Interviewer: The target is a cyclic nucleotide-binding domain-containing protein from an unclassified Mesorhizobium.

Target sequence: MAFGGANDRNDLPRLARIDPPLFDLLFSGCKVERYAAGQHLFVQEDPADRIYGVMSGTVEISIYSPGGQKLVANIELSRSLVGEIGALDGRPRTATAICLTDCDLASVSRTQLFDRIEKIHLWHAP

Starting nanobody, numbered sequentially along the chain: QVQLVETGGGLVQPGGSLRLSCTASGFTLIIIYMTWYRQAPGKQRELVAVIAVGNGATNYTDSVRGRFTISRDNTKNMVYLQMNSLKPEDTAVYYCNVNNDQSWGQGTQVTVSS

Predicted complex (target, then binder):
Amino acid sequence: MAFGGANDRNDLPRLARIDPPLFDLLFSGCKVERYAAGQHLFVQEDPADRIYGVMSGTVEISIYSPGGQKLVANIELSRSLVGEIGALDGRPRTATAICLTDCDLASVSRTQLFDRIEKIHLWHAP
Amino acid sequence: QVQLVETGGGLVQPGGSLRLSCTASGFTLIIIYMTWYRQAPGKQRELVAVIAVGNGATNYTDSVRGRFTISRDNTKNMVYLQMNSLKPEDTAVYYCNVNNDQSWGQGTQVTVSS
């Protein structure tokens, strides 16, 4: 997890905005798996290794207080990333992700993500 | 190390307003959401409001919905909490947080009393 004070940017969402269609390149060739409505992708505090791309469906992102109070932080639609925070920095999941509908999801490991980001830079650099 | 500085608290009468600010610095990765929490004496820290950085979506606990507004300065790493129609039960130390991280600032005291 990080905040770039002097650099008011983050790596992954900034790169996606610079290199459309970055989403497709990040998940090219990845196995797409079906998740049922109500199925968890991960729970807050779980170890984080994988980043997900929503191919179809909707995913709820929620945070929990120490006392178990829940607050929905966002609803992720197709072509959205899920779970990038903990996977990028090696820290536990900071939120819980659950499919609100049946979803088709692709995923990559942290290693695959960094490798693909590096290839995308090389692909689009002059 | 994330560093969080909350300001804007104070003493206010019921029905009054305050605007809290939070500056975050010292981070190394992306910010996905920013939150406000509060903690009254003898109680657990509770969620107040959240804003998603990417699309600006906001959400609130029921006790503050319609009275508090979370917002963000897109050009700075700042998040705000506009608190209107304040009630004595809003008395607490208010904390901001980024990505539900374990790093916390000192907080800012809000006291609602006649």

Designer: All structures and effects here are a model's predictions, and none has been confirmed by experiment.

Interviewer: The first candidate pairs Phe27Val in the binder's CDR1 with Val50Lys in CDR2. What do the original residues touch?

Designer: Phe27 has no stable contact, while Val50 rests against the target's Ile63, Leu71 and Ala73. The pair is far less likely to bind, by the model, which finds no reliable pose. Burying lysine's charge against that hydrophobic strand surface is a plausible cause, though the replacements aren't separated.

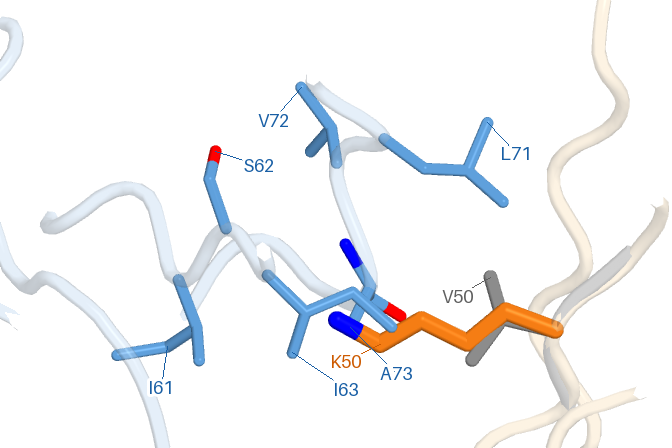
Val50Lys overlaid on the earlier pose near the target's Ile63, Leu71 and Ala73, with the old side chain gray, the new one orange and target residues blue. Only one of the repeated predictions is pictured each time, with dashes for its possible hydrogen bonds; the description keeps to bonds found in a majority of the models.

Interviewer: What about Val50Ile, against the same patch?

Designer: Computed binding goes down. Isoleucine meets the same target residues, so the contacts don't explain the loss; perhaps its extra carbon crowds the fit.

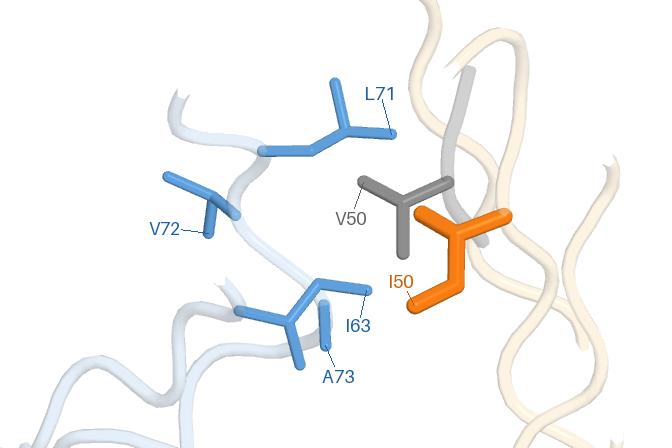
Val50Ile with the target's Ile63, Leu71 and Ala73.

Interviewer: Next, Ala52Gln in CDR2 comes with Asp101Ser in CDR3.

Designer: Ala52 touches the target's Asn74, and Asp101 forms a salt bridge with its Arg91. This candidate comes out far behind in the prediction. The pose moves and Gln52 hydrogen-bonds to Asn74, but the binder's Asn55 loses its own bond there, and Ser101 hardly reaches Arg91. Either replacement could be responsible.

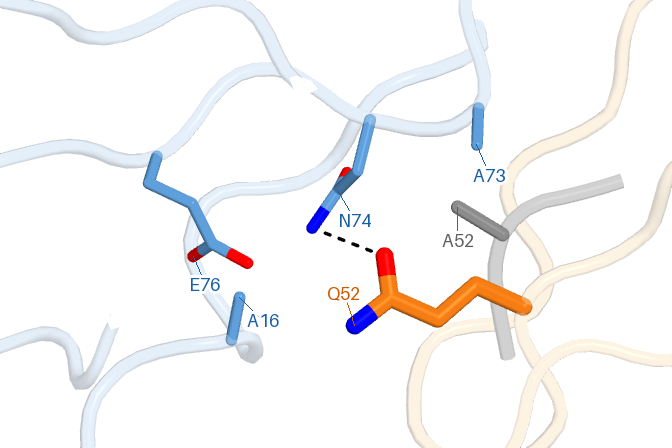
Ala52Gln with the target's Ala73, Asn74 and Glu76.

Interviewer: The binder's Leu29, in CDR1, lies against the target's Asp89. How does Leu29Lys fare?

Designer: It underperforms badly in silico. Lysine still touches Asp89, but forms no salt bridge and brings its positive charge near the target's Arg91. Repulsion is the likely cost.

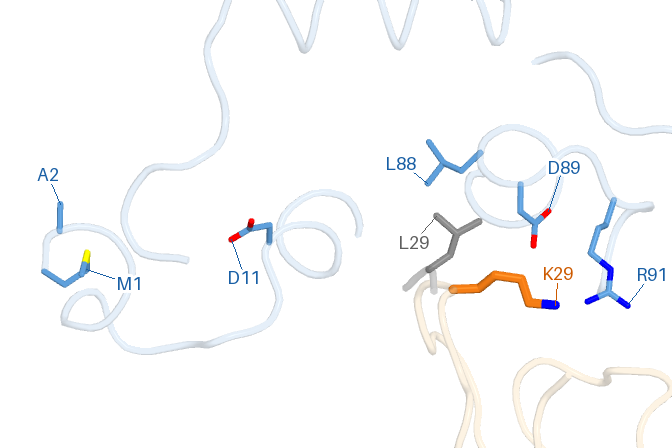
Leu29Lys with the target's Leu88, Asp89 and Arg91.

Interviewer: And Leu29Ile at that spot?

Designer: Computed binding holds about level. Isoleucine keeps the Asp89 contact, and the binder's Ile30 picks up the target's Phe3. A similar uncharged side chain seems acceptable here.

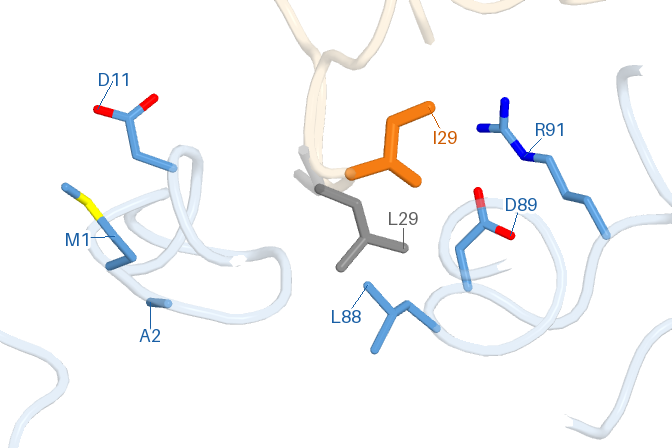
Leu29Ile with the target's Leu88, Asp89 and Arg91.

Interviewer: What happens with Ile30Met in CDR1 plus Asn100Phe in CDR3?

Designer: Ile30 contacts the target's Pro13 and Leu88, and Asn100 hydrogen-bonds to the backbone of its Thr94. The prediction is roughly a tie. In an altered pose, Met30 meets the target's Arg14 and Phe100 covers its Ile63, Thr94 and Ala95, while the binder's Tyr33 stops bonding to Thr94. New packing may offset the lost hydrogen bonds.

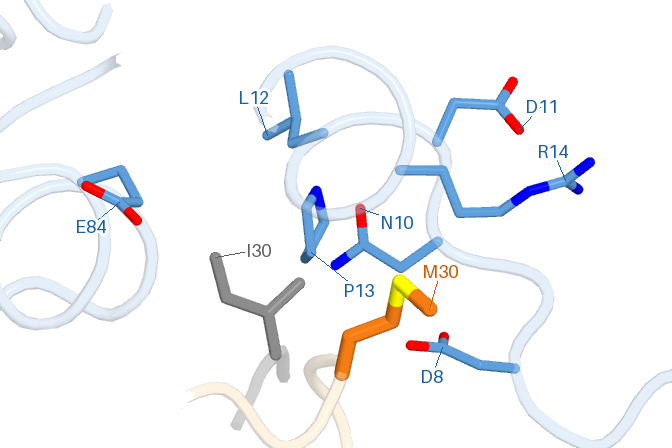
Ile30Met with the target's Pro13 and Arg14.

Interviewer: Ile30Ala trims the side chain that reaches the target's Pro13 and Leu88. Does it matter?

Designer: It is about as likely to bind, by the model. The pose adjusts and alanine retains only Pro13, suggesting that bulk here contributes little.

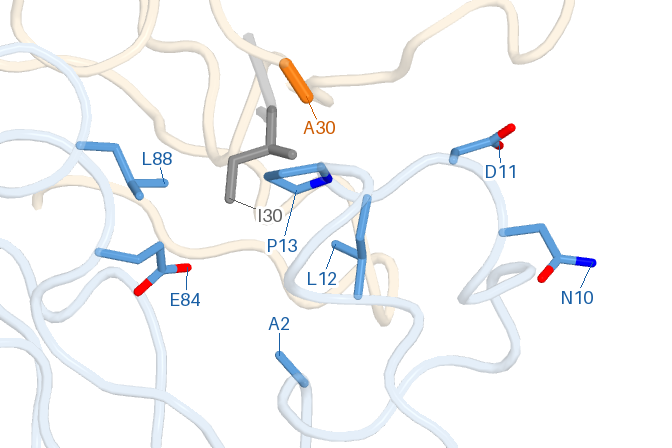
Ile30Ala with the target's Pro13 and Leu88.

Interviewer: How about Thr35Glu in CDR1 with Ala52Tyr?

Designer: Thr35 grazes the target's Ile63, and Ala52 touches its Asn74. The combination is computed to be strongly unfavorable. Tyr52 meets the target's Ala73 and Asn74 and hydrogen-bonds to its Glu76, but the binder repositions, its Ile30 and Leu47 losing some packing. A charge beside Ile63 or excess bulk at 52 could each be the cause.

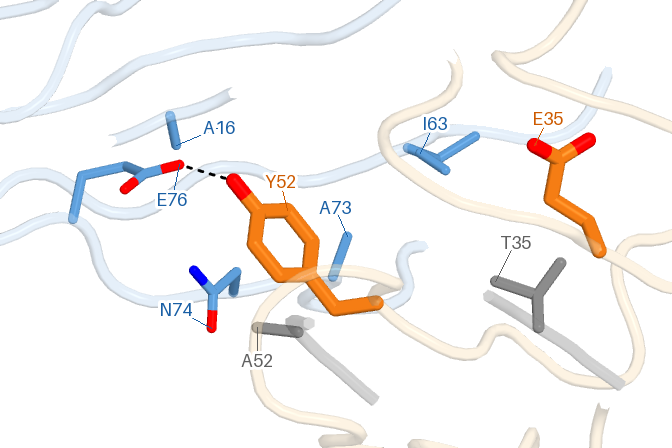
Ala52Tyr and Thr35Glu with the target's Ile63, Ala73, Asn74 and Glu76.

Interviewer: Now Ala57Tyr in CDR2, together with Asp101Glu.

Designer: Ala57 only brushes the target's Asn74, and Asp101 pairs with its Arg91. Computed binding goes up, making this the working design. The pose changes, and Tyr57 lies along the target's Val72, Ala73 and Asn74, while the binder's Asn99 and Asn100 gain contacts with the target's Thr94 and Ile63, respectively. Glu101 loses the salt bridge and approaches the target's like-charged Asp89. The ring looks the likelier contributor, but this pair can't establish that.

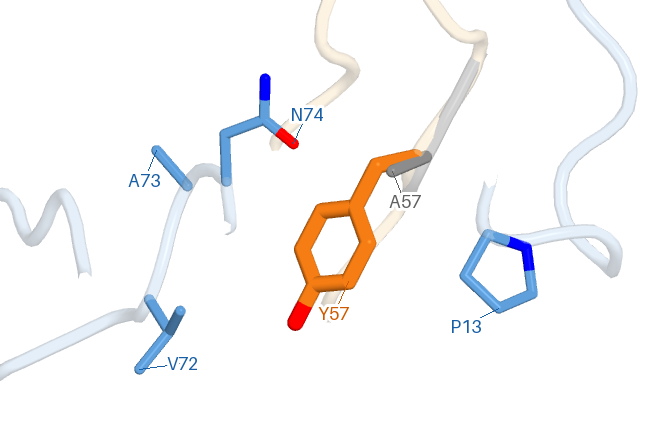
Ala57Tyr, with the old binder overlaid on the new pose, near the target's Val72, Ala73 and Asn74.

Interviewer: From there, what do Tyr33Val in CDR1 and Gly56Arg in CDR2 do?

Designer: Tyr33 now rests on the target's Ile85, and Gly56 has no lasting contact. The candidate falls far behind in the prediction, with no dependable pose. Valine may be too short to fill the space, or losing glycine may strain the loop.

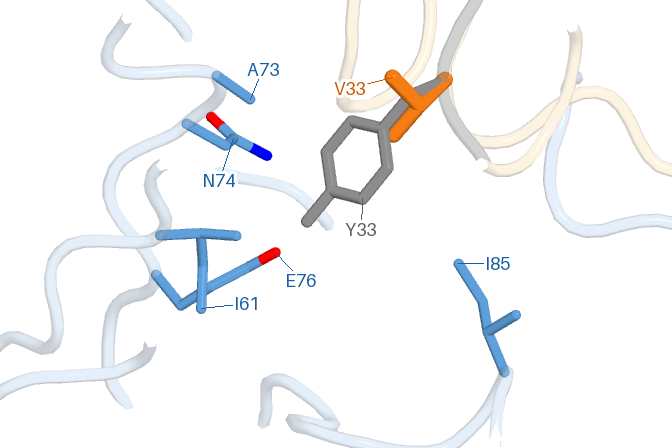
Tyr33Val overlaid on the earlier pose near the target's Ile61, Ala73 and Ile85.

Interviewer: And Tyr33Arg alone, again replacing the ring against the target's Ile85?

Designer: It outperforms in silico and becomes the working design. Arg33 hydrogen-bonds to both the backbone and side chain of the target's Thr94. As the pose shifts, the binder's Tyr57 also reaches the target's Ile75, though its Gln44 and Ala52 lose contacts. Arginine's length and hydrogen-bond donors probably suit that loop.

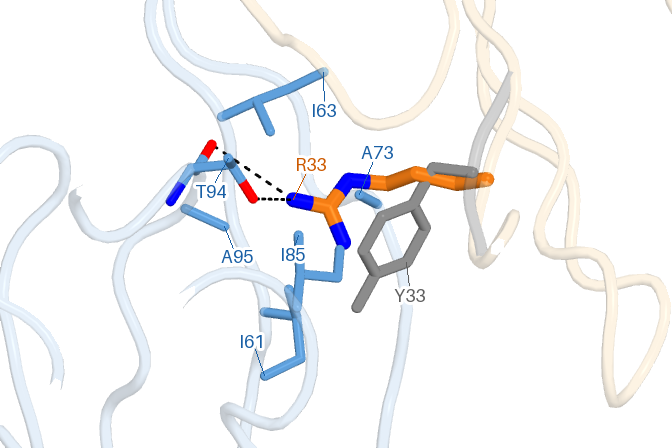
Tyr33Arg, with the old binder overlaid on the new pose, near the target's Ile85, Thr94 and Ala95.

Interviewer: Phe27Val and Thr28Asp change CDR1 residues with no consistent target contact. What follows?

Designer: Computed binding is essentially unchanged. Neither new residue engages the target, and the binder's Leu29 slips off the target's Asp89 without apparent cost. This also points toward lysine as the trouble in the earlier Phe27Val and Val50Lys pair.

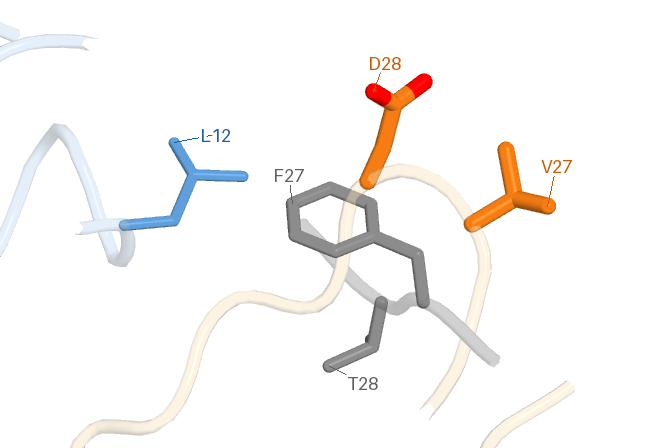
Phe27Val and Thr28Asp, with the old binder overlaid on the new pose, near the target's Leu12.

Interviewer: Does Phe27Tyr give that unengaged ring a partner?

Designer: The prediction stays about even. Tyrosine's hydroxyl finds no steady partner on the target, presumably leaving it facing solvent.

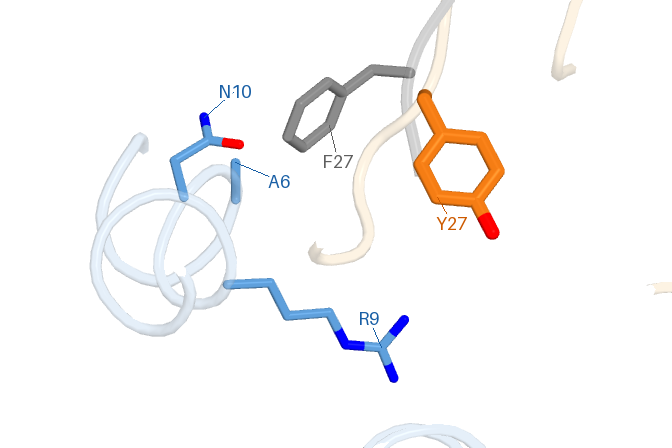
Phe27Tyr with the target's Ala6, Arg9 and Asn10.

Interviewer: And removing the ring with Phe27Ser?

Designer: It performs comparably in silico. Serine makes no stable contact either. The pose drifts, the binder's Leu29 leaves the target's Asp89, and Arg33 keeps only its bond to the backbone of the target's Thr94, so the lost contacts appear dispensable.

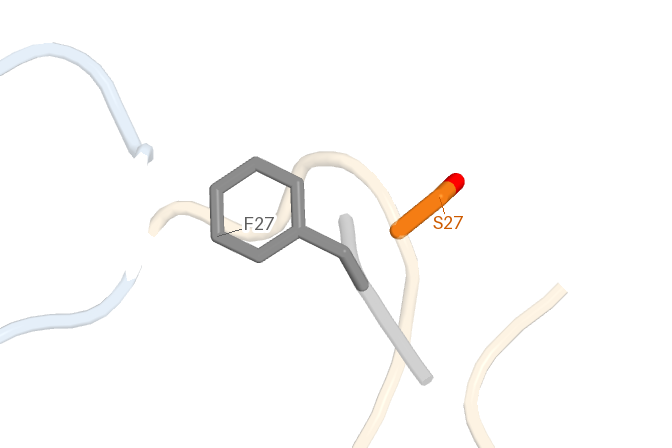
Phe27Ser, with the old binder overlaid on the new pose and no target residue close enough to draw.

Interviewer: What of Thr35Trp with Tyr57Val?

Designer: Thr35 skims the target's Ile63, while Tyr57 spans its strand from Val72 to Ile75. Computed binding drops sharply, and no convincing pose emerges. Tryptophan may not fit, and valine probably covers less of the strand; their shares can't be separated.

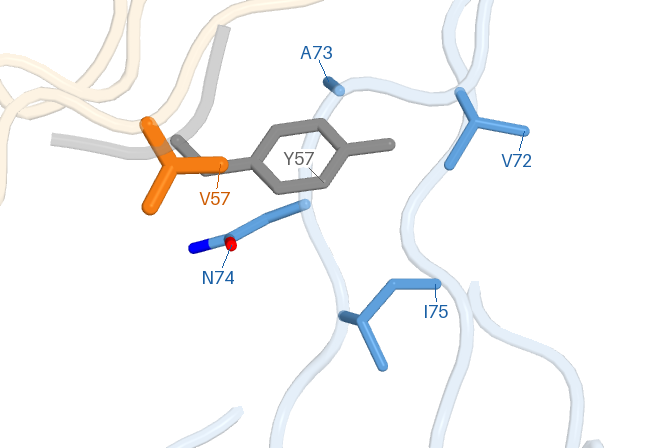
Tyr57Val overlaid on the earlier pose near the target's Val72, Ala73, Asn74 and Ile75.

Interviewer: The binder's Ile30 now only brushes the target's Ala16 and Leu88. How does Ile30Leu do?

Designer: It is computed to be about neutral. Leucine just grazes the target's Glu84, and the binder's Ala52 regains the target's Asn74 as Leu29 loses Asp89. Position 30 again looks peripheral.

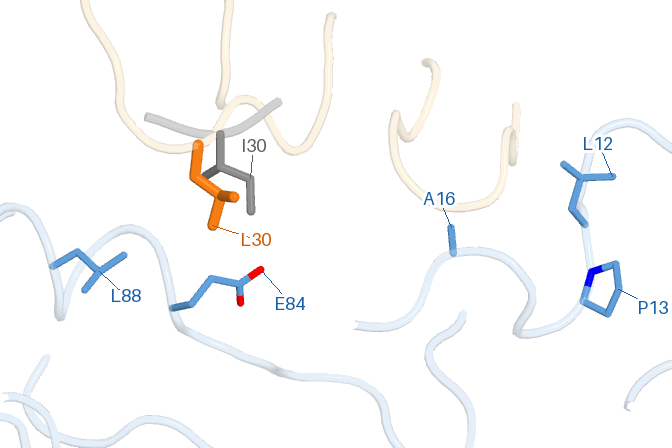
Ile30Leu with the target's Ala16, Glu84 and Leu88.

Interviewer: What does Tyr57Ala do on its own, taking the ring off the target's Val72 to Ile75?

Designer: The candidate is much less likely to bind, by the model. Alanine scarcely reaches the target's Ala73 and Asn74, the pose moves, and the binder's Asn99 loses its bond to the target's Thr94. This isolates Tyr57's importance: its broad ring probably steadies the binder against the strand.

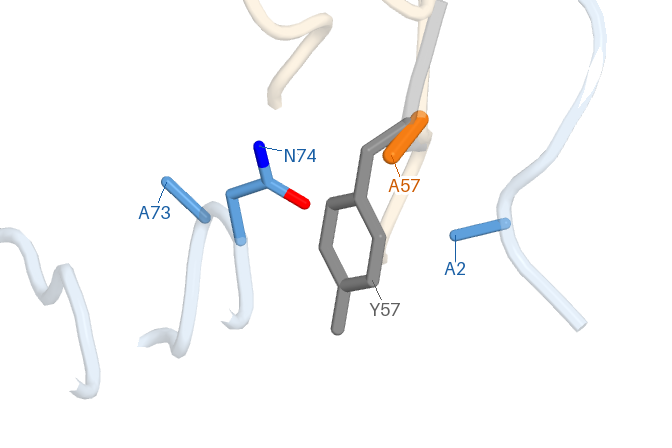
Tyr57Ala, with the old binder overlaid on the new pose, near the target's Ala73 and Asn74.

Interviewer: Which design is best overall?

Designer: The working design carrying Tyr33Arg, Ala57Tyr and Asp101Glu. It comes out ahead of the start, with a confidently predicted interface.

Its sequence is: QVQLVETGGGLVQPGGSLRLSCTASGFTLIIIRMTWYRQAPGKQRELVAVIAVGNGYTNYTDSVRGRFTISRDNTKNMVYLQMNSLKPEDTAVYYCNVNNEQSWGQGTQVTVSS

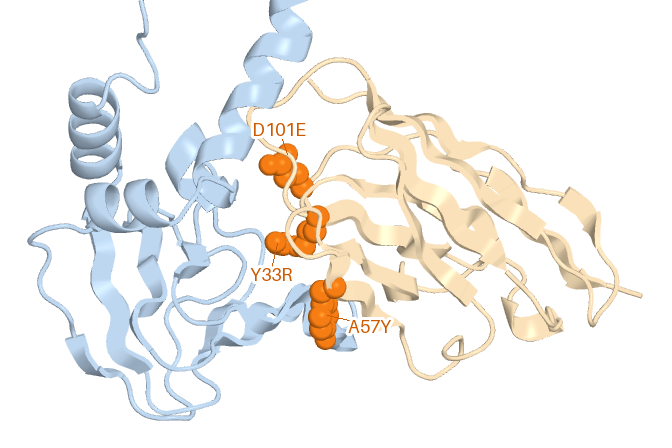
The whole final complex, with the target pale blue, the binder pale orange and side chains that differ from the start as orange spheres.

Interviewer: So what does this target want from a binder?

Designer: The predictions favor covering its exposed strands with uncharged side chains: a broad tyrosine at binder position 57 along the target's Val72 to Ile75, and a compact valine at 50 against its Leu71 and Ala73. The binder's Leu47 packs around the target's Ile63, Ile32 meets its Glu84 and Ile85, and Asn55 and Asn59 supply hydrogen bonds, though these positions go unvaried.

Toward the target's Thr94 loop, the predictions favor arginine at binder position 33. Glu101 forms a salt bridge with the target's Arg91 in the final model, despite nearby Asp89, but its own benefit is unproven. Binder positions 27 and 30 are tolerant.

The predictions argue against lysine at binder position 29, enlarging Val50 and reducing Tyr57 to alanine. Larger or charged residues at 35 and 52 also look risky, though they appear only in paired replacements.